Reshaping a minibinder against a putative thiamine biosynthesis protein

The surface we are covering is a stretch of beta sheet and its neighbouring loops on a putative thiamine biosynthesis protein from Leptospirillum. It offers an exposed strand edge, a hydrophobic patch and several glutamates.

Here is the target: MLPGRWEPEVAMRMLVNGKRKDVPEGTSLSSYLEIEGLDPQLVSMELNGRIVEREEWPSTLLNEDDELEILFFMGGGL

And here is our starting binder, 81 residues long: DIDYDKVFIEMFKEIALNLGYEVKQRGTILYLKLPNGKKVRIRAHKGKILVRIEDLYMVYFAENEEQARSVFKEILSIALQ

Computed backbone of the complex, before any changes:
Amino acid sequence: MLPGRWEPEVAMRMLVNGKRKDVPEGTSLSSYLEIEGLDPQLVSMELNGRIVEREEWPSTLLNEDDELEILFFMGGGL
Amino acid sequence: DIDYDKVFIEMFKEIALNLGYEVKQRGTILYLKLPNGKKVRIRAHKGKILVRIEDLYMVYFAENEEQARSVFKEILSIALQ
């Protein structure tokens, strides 16, 4: 093991809300929201056409060529 | 046993067809083309109404048909702006 050696971060190329993004390898849905500064309580997420429930976000990993849609709560259930 | 996702989507489809919009359905997802040329995708899932209007990605809650109808009217109003 060599102290001080840095391995370059590996990024994955994917779509988020129709736009191409470079996302660090190993990023979960929870981590992605943190990276983007998004409040998890204000969004819903679809990954590759599947709605992912909030309980699954910490364990759901993003992959190369994924399509993620982040939908923002409009407050329609007052 | 009532499938409210299907109930909401069928209600939205009926309304859109009566308004003369182009409608395509895949399961609990509707695709609409409005007179102004905008395309709308709507999905119903366990009390959520998940909506895409071009670059707008929105989610609403609806607990019953009355609320879902009101939400759909708002979605159309936004899309027609």

Every structure and binding effect here is a computed estimate that experiments would have to confirm.

At the start, the binder's fifth strand pairs with the target's backbone at Phe72 and Met74. From the fourth strand, binder Leu50 rests on target Glu46, Ile51 and Leu71, while binder Arg41, Arg43 and Arg52 share salt bridges to target Glu46 and Glu69. Each round makes its swaps in the best binder so far, the incumbent, and is judged against it.

Round 1. We begin with serine in place of Val59, phenylalanine in place of Tyr60 and tyrosine in place of Phe61. The variant is predicted to bind much more weakly. The original fifth-strand residues cover target Ser44 and Leu71 through Met74, and their replacements yield no reliable pose. A polar serine may suit that greasy patch poorly, though we cannot separate the swaps.

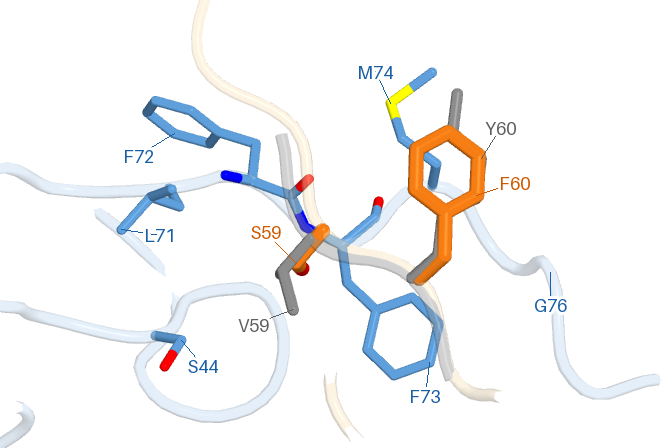
Serine for Val59 and phenylalanine for Tyr60, laid onto the earlier pose, with old side chains gray, new ones orange and target residues, including Leu71 through Met74, blue. The close-ups each come from a single predicted structure, whose polar contacts are dashed; the text counts only contacts that most of the models share.

Round 2. Next come phenylalanine in place of Leu50 and alanine in place of Val59. This design is predicted to bind more tightly and becomes the incumbent. The ring keeps target Ile51 and Leu71 and trades Glu46 for Ser44. Alanine touches less than valine but preserves the backbone hydrogen bonds to target Phe72 and Met74. Perhaps the larger and smaller side chains complement each other, outweighing the loss of binder Arg41's salt bridge to target Glu69.

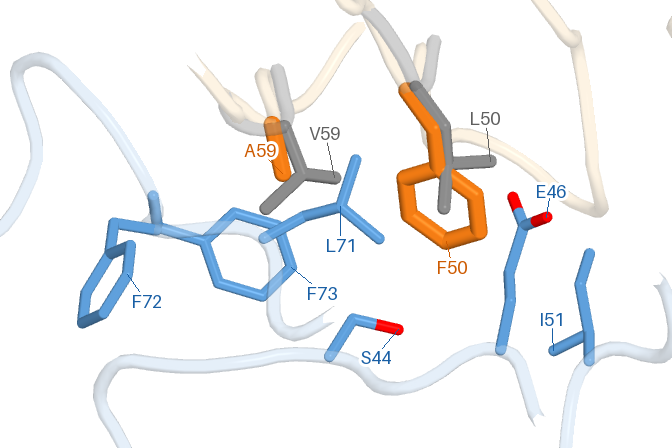
Alanine for Val59 and phenylalanine for Leu50, with target Ser44, Ile51, Leu71 and Phe73.

Round 3. With isoleucine in place of Arg43, glutamine in place of Phe50 and alanine in place of Tyr60, predicted binding is far weaker. In the incumbent, the arginine pairs with target Glu46 and hydrogen-bonds to the Gly49 backbone, while the rings cover target Ile51, Leu71 and Met74. The variant cannot be placed with confidence, plausibly because it gives up charge pairing and hydrophobic cover together.

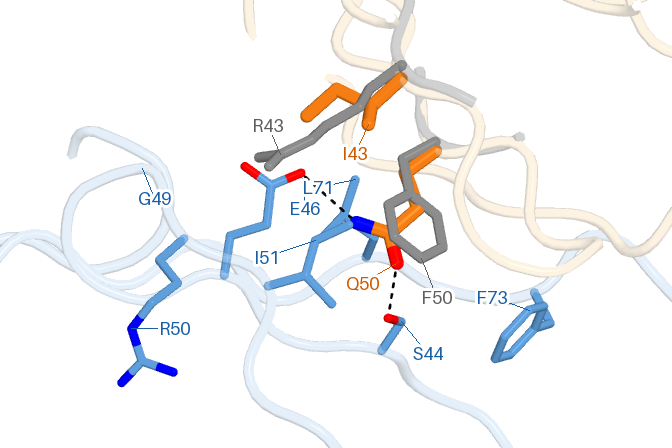
Glutamine for Phe50 and isoleucine for Arg43, near target Glu46, Gly49, Ile51 and Leu71.

Round 4. Now take leucine in place of Arg41, glutamate in place of Arg43 and isoleucine in place of Met58. This binder is expected to hold much more weakly, and no dependable pose emerges. Both third-strand arginines normally pair with target Glu46, so removing them and adding an acid probably turns attraction into repulsion. Changing the methionine that lies on target Met74 may also contribute.

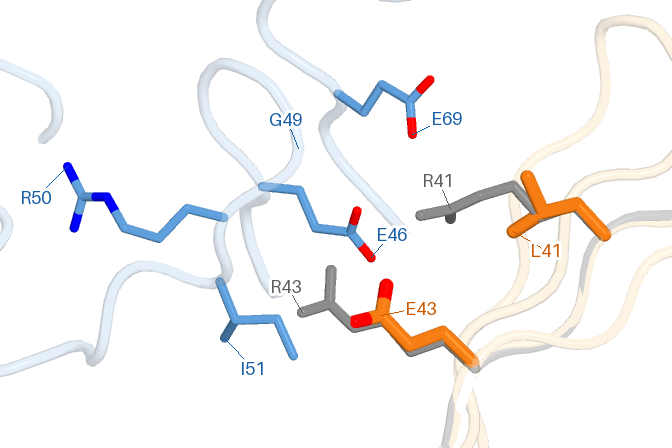
Glutamate for Arg43 and leucine for Arg41, laid onto the earlier pose beside target Glu46 and Glu69.

Round 5. Tryptophan in place of Tyr60 comes with aspartate in place of Phe61, and the result is predicted to bind more weakly. These fifth-strand positions still touch target Met74 and Phe73, respectively. The aspartate even adds backbone hydrogen bonds to target Gly75 and Gly77, and binder Gln67 reaches that same Gly77. The contacts do not explain the loss.

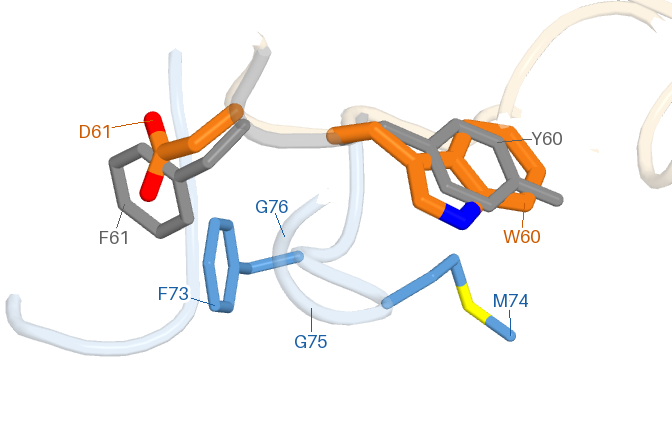
Aspartate for Phe61 and tryptophan for Tyr60, along target Phe73 through Gly76.

Round 6. What about alanine in place of Arg41 and methionine in place of Phe61? The prediction is much weaker binding, with no trustworthy pose. Alanine cannot make the arginine's salt bridge to target Glu46, and methionine replaces a ring lying on target Phe73. The missing charge is a reasonable suspect, but it is not tested alone.

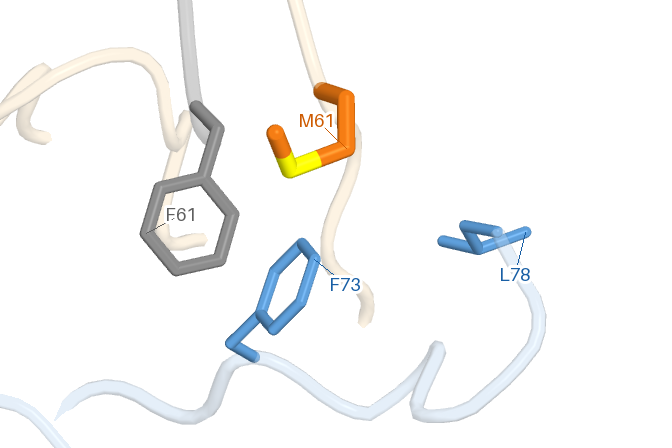
Methionine for Phe61, with target Phe73 and Leu78.

Round 7. Here we have tyrosine in place of both Phe12 and Phe61. Predicted binding is about the same, so the incumbent stays. Binder position 12, in the first helix, has no lasting contact with the target, and either ring at 61 meets target Phe73. The added hydroxyls appear to matter little.

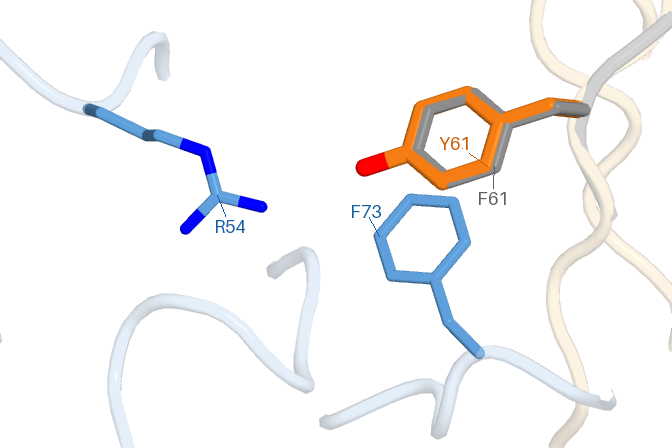
Tyrosine for Phe61, beside target Arg54 and Phe73.

Round 8. We put glutamate in place of Lys48, leucine in place of Phe50 and tryptophan in place of Tyr60. The design is predicted to bind more tightly, and all three swaps carry forward. On the fourth strand, glutamate keeps lysine's contact with target Phe73 and adds a hydrogen bond to target Ser44, whose hydroxyl suits a carboxylate. Leucine rests on target Glu46 and Ile51, tryptophan stays on target Met74, and binder Arg41 regains target Glu69. The new hydrogen bond may help, but the gain belongs to the set.

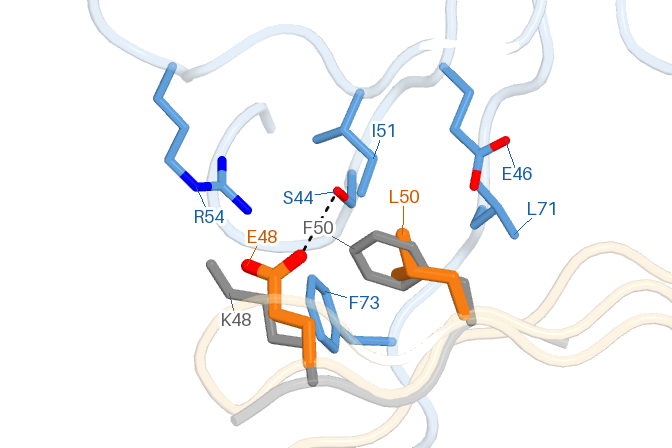
Leucine for Phe50 and glutamate for Lys48, with target Ser44, Glu46, Ile51 and Phe73.

Round 9. Glutamine in place of Glu48 and tryptophan in place of Leu50 give a design expected to bind more weakly. Glutamine keeps the hydrogen bond to target Ser44, though without a charge. Tryptophan spreads onto target Ser44, Met45 and Leu71, while binder Arg41 loses target Glu69. The broader packing apparently fails to repay those electrostatic changes.

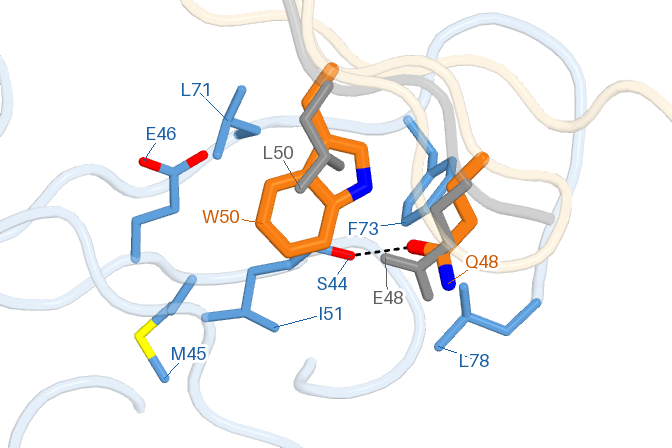
Tryptophan for Leu50 and glutamine for Glu48, among target Ser44, Met45, Glu46, Ile51 and Leu71.

Round 10. With aspartate in place of Phe61 and leucine in place of Glu63, computed binding hardly moves. Aspartate still touches target Phe73, and binder position 63 sits in a loop without a stable target contact. The ring at 61 thus seems dispensable in this incumbent, even though the same tryptophan and aspartate pair fares worse in round 5.

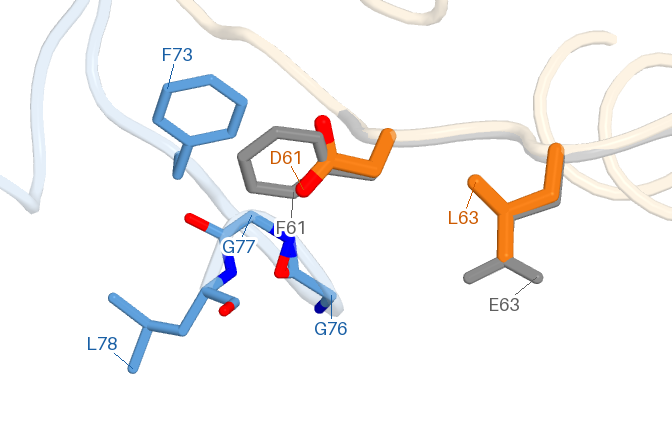
Aspartate for Phe61 and leucine for Glu63, near target Phe73 and Gly76 through Leu78.

Round 11. The swaps are leucine in place of Met58 and arginine in place of Glu74. The variant is predicted to bind about as tightly as the incumbent. Leucine takes over methionine's hydrophobic contact with target Met74, a conservative exchange. The binder's own position 74, on its second helix, makes no persistent contact with either charge.

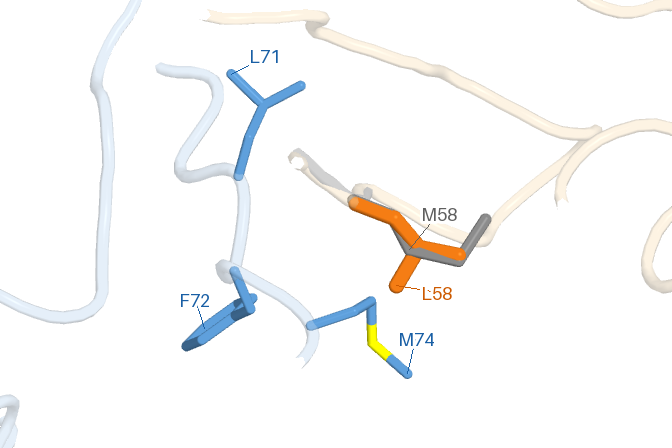
Leucine for Met58, with target Leu71, Phe72 and Met74.

Round 12. Consider glutamate in place of Ile15, lysine in place of Asn18 and threonine in place of Asn64. Modelled binding is essentially unchanged. The first two lie in the binder's first helix and the third in a loop. None engages the target steadily before or after, which probably explains the indifference.

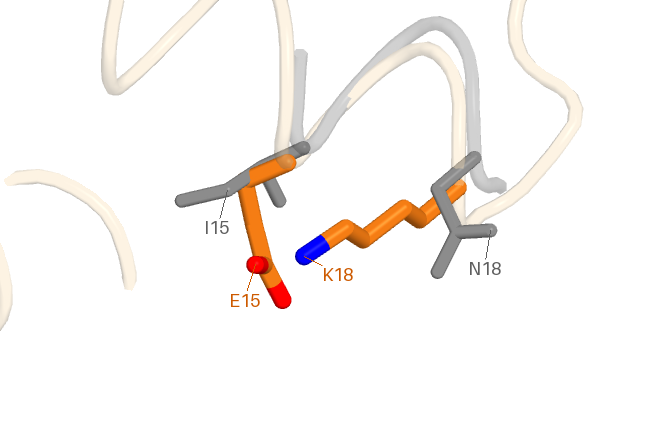
Glutamate for Ile15 and lysine for Asn18, with no target residue close enough to draw.

Round 13. Glutamate in place of Ile15 returns, now with aspartate in place of Phe61. Predicted affinity stays level. The helix position remains out of steady contact, and aspartate meets target Phe73 as phenylalanine does, again suggesting that this spot can do without an aromatic ring.

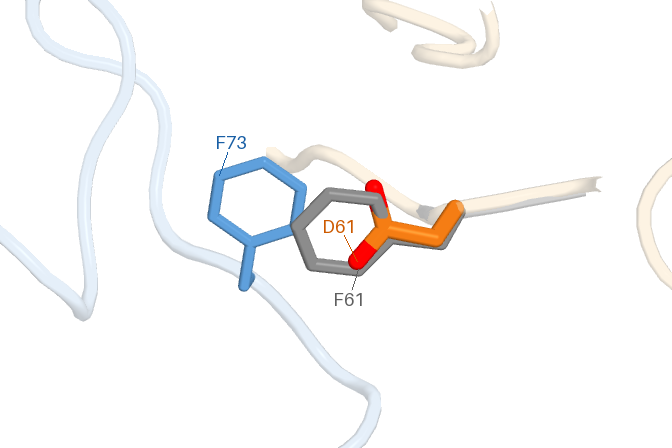
Aspartate for Phe61, against target Phe73.

Round 14. We try lysine in place of Glu48, glutamine in place of Met58 and lysine in place of Glu74. This one is predicted to bind more weakly. Binder Lys48 touches target Phe73 but loses the hydrogen bond to Ser44. Glutamine offers target Met74 a more polar partner, and the helix swap makes no regular contact. Either interface change could account for the decline.

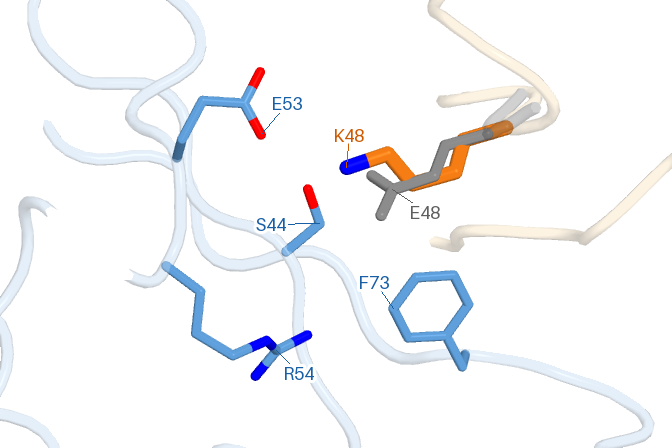
Lysine for Glu48, near target Ser44, Glu53, Arg54 and Phe73.

Round 15. Glutamine in place of Glu48 joins isoleucine in place of Ala59 and glutamine in place of Phe61. Much weaker binding is predicted. Binder Gln48 only grazes target Ser44, while Gln61 stays on target Phe73. Isoleucine keeps the backbone pairing and adds packing against target Ser44 and Phe72, and binder Leu50 reaches target Leu71. One reading is that the bulkier residue at 59 crowds its neighbour at 48 away from the serine.

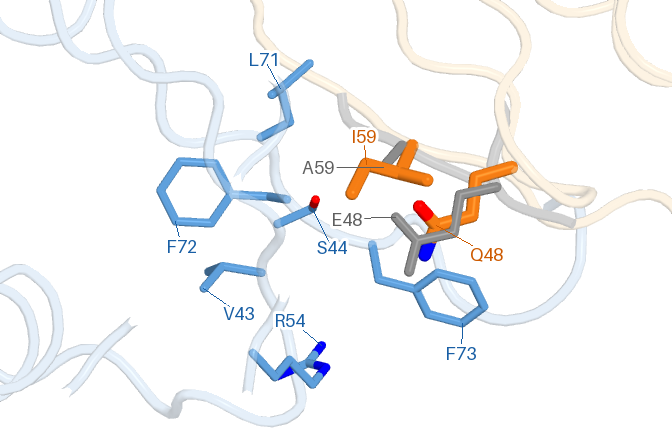
Isoleucine for Ala59 and glutamine for Glu48, with target Ser44 and Leu71 through Phe73.

Round 16. Aspartate in place of both Glu10 and Phe61 leaves expected binding much as it is. The first swap shortens an acid on a binder helix, with no sustained target contact either way. The second preserves the contact with target Phe73, so the interface seems little disturbed.

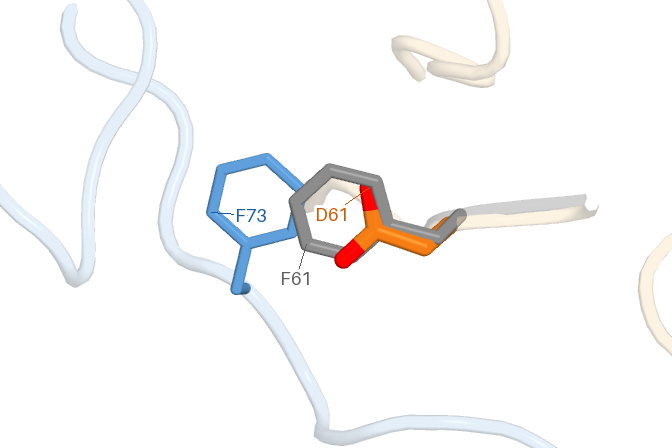
Aspartate for Phe61, next to target Phe73.

Round 17. Now we have isoleucine in place of Glu48, tyrosine in place of Leu50 and alanine in place of Glu74. The design is predicted to bind far more weakly. Isoleucine keeps target Phe73 but cannot hydrogen-bond to Ser44. Tyrosine takes up that bond and reaches target Leu71, while leaving target Glu46; the helix alanine has no settled contact. Bonding to the serine from another position seems a poor substitute for the incumbent's arrangement.

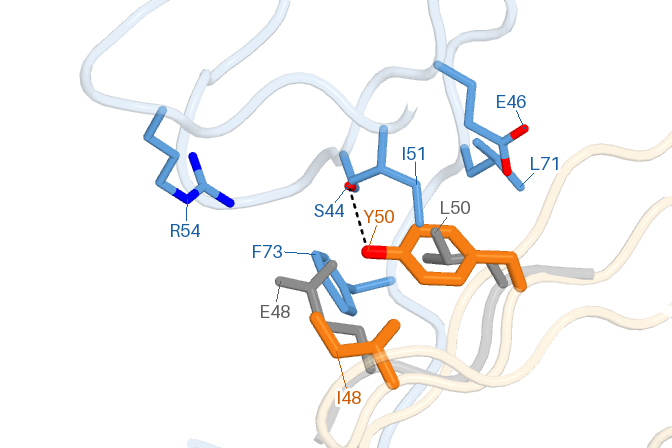
Tyrosine for Leu50 and isoleucine for Glu48, among target Ser44, Glu46, Ile51, Leu71 and Phe73.

Round 18. With threonine in place of Ile29 and aspartate in place of Phe61, the prediction shows no real change. Binder position 29, on the second strand, has no consistent target partner. Aspartate keeps target Phe73 and gains a backbone hydrogen bond to target Gly77, which binder Gln67 also touches. Contacts with this glycine-rich tail may be worth little because it is likely to be flexible.

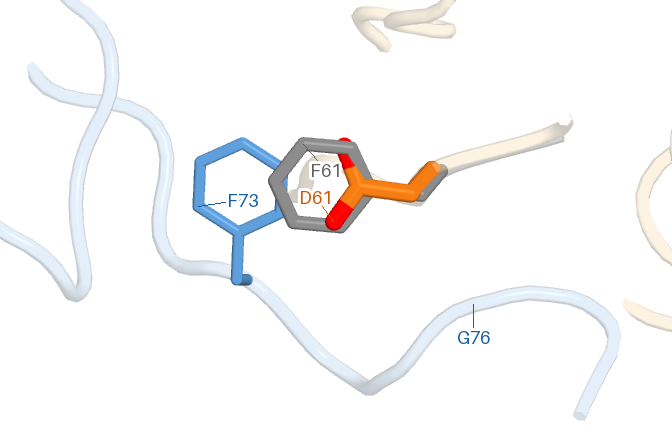
Aspartate for Phe61, with target Phe73 and Gly76.

Round 19. Isoleucine in place of Glu48 is paired with proline in place of Phe61, and the variant is expected to bind more weakly. Both positions still touch target Phe73, and binder Leu50 gains target Leu71, but the hydrogen bond to target Ser44 disappears. That loss may be responsible, although proline could also strain the fifth strand.

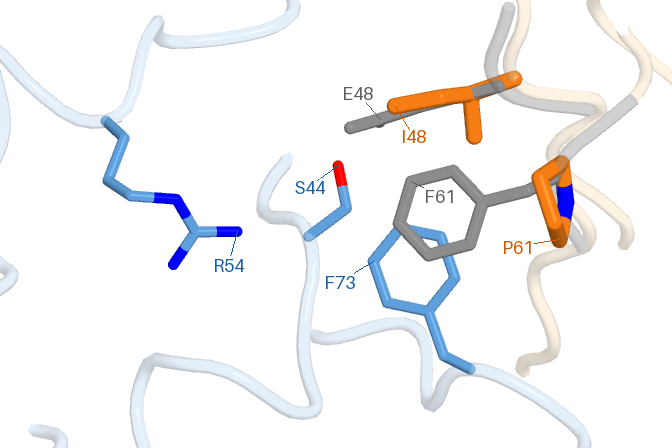
Isoleucine for Glu48 and proline for Phe61, near target Ser44, Arg54 and Phe73.

The best design overall is the incumbent from round 8, predicted to bind much more tightly than the start. It carries glutamate in place of Lys48, alanine in place of Val59 and tryptophan in place of Tyr60, with position 50 back at leucine.

Its sequence is: DIDYDKVFIEMFKEIALNLGYEVKQRGTILYLKLPNGKKVRIRAHKGEILVRIEDLYMAWFAENEEQARSVFKEILSIALQ

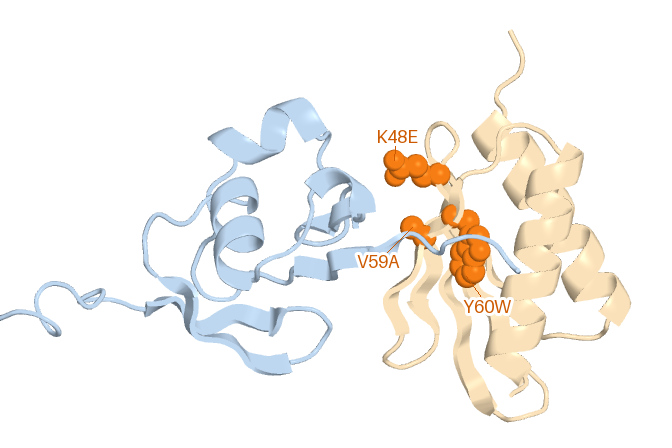
The whole final complex, with the target pale blue, the binder pale orange and side chains that differ from the start as orange spheres.

So what does this target want? The predictions favor a binder strand that pairs with target Phe72 and Met74 through the backbones of binder Tyr57 and Ala59. Small, nonpolar alanine looks best suited to 59, with hydrophobic residues at 58 and 60 lying on target Met74. On the adjacent strand they favor glutamate at 48, hydrogen-bonded to target Ser44, together with leucine at 50 over target Ile51. Every variant that gives up that glutamate is predicted to bind more weakly, though always alongside other swaps. They also favor keeping binder Arg41 and Arg43, which join the untested Arg52 in facing target Glu46 and Glu69.

Binder position 61 is more forgiving, accepting tyrosine in one incumbent and aspartate in the best, and the tested positions away from the interface seem to matter little. The combinations to avoid, by these predictions, are those that strip out the arginines, put serine or isoleucine at 59, or trade the glutamate and leucine at 48 and 50 for a neutral residue and a bulky ring, even when the new side chains touch more of the target.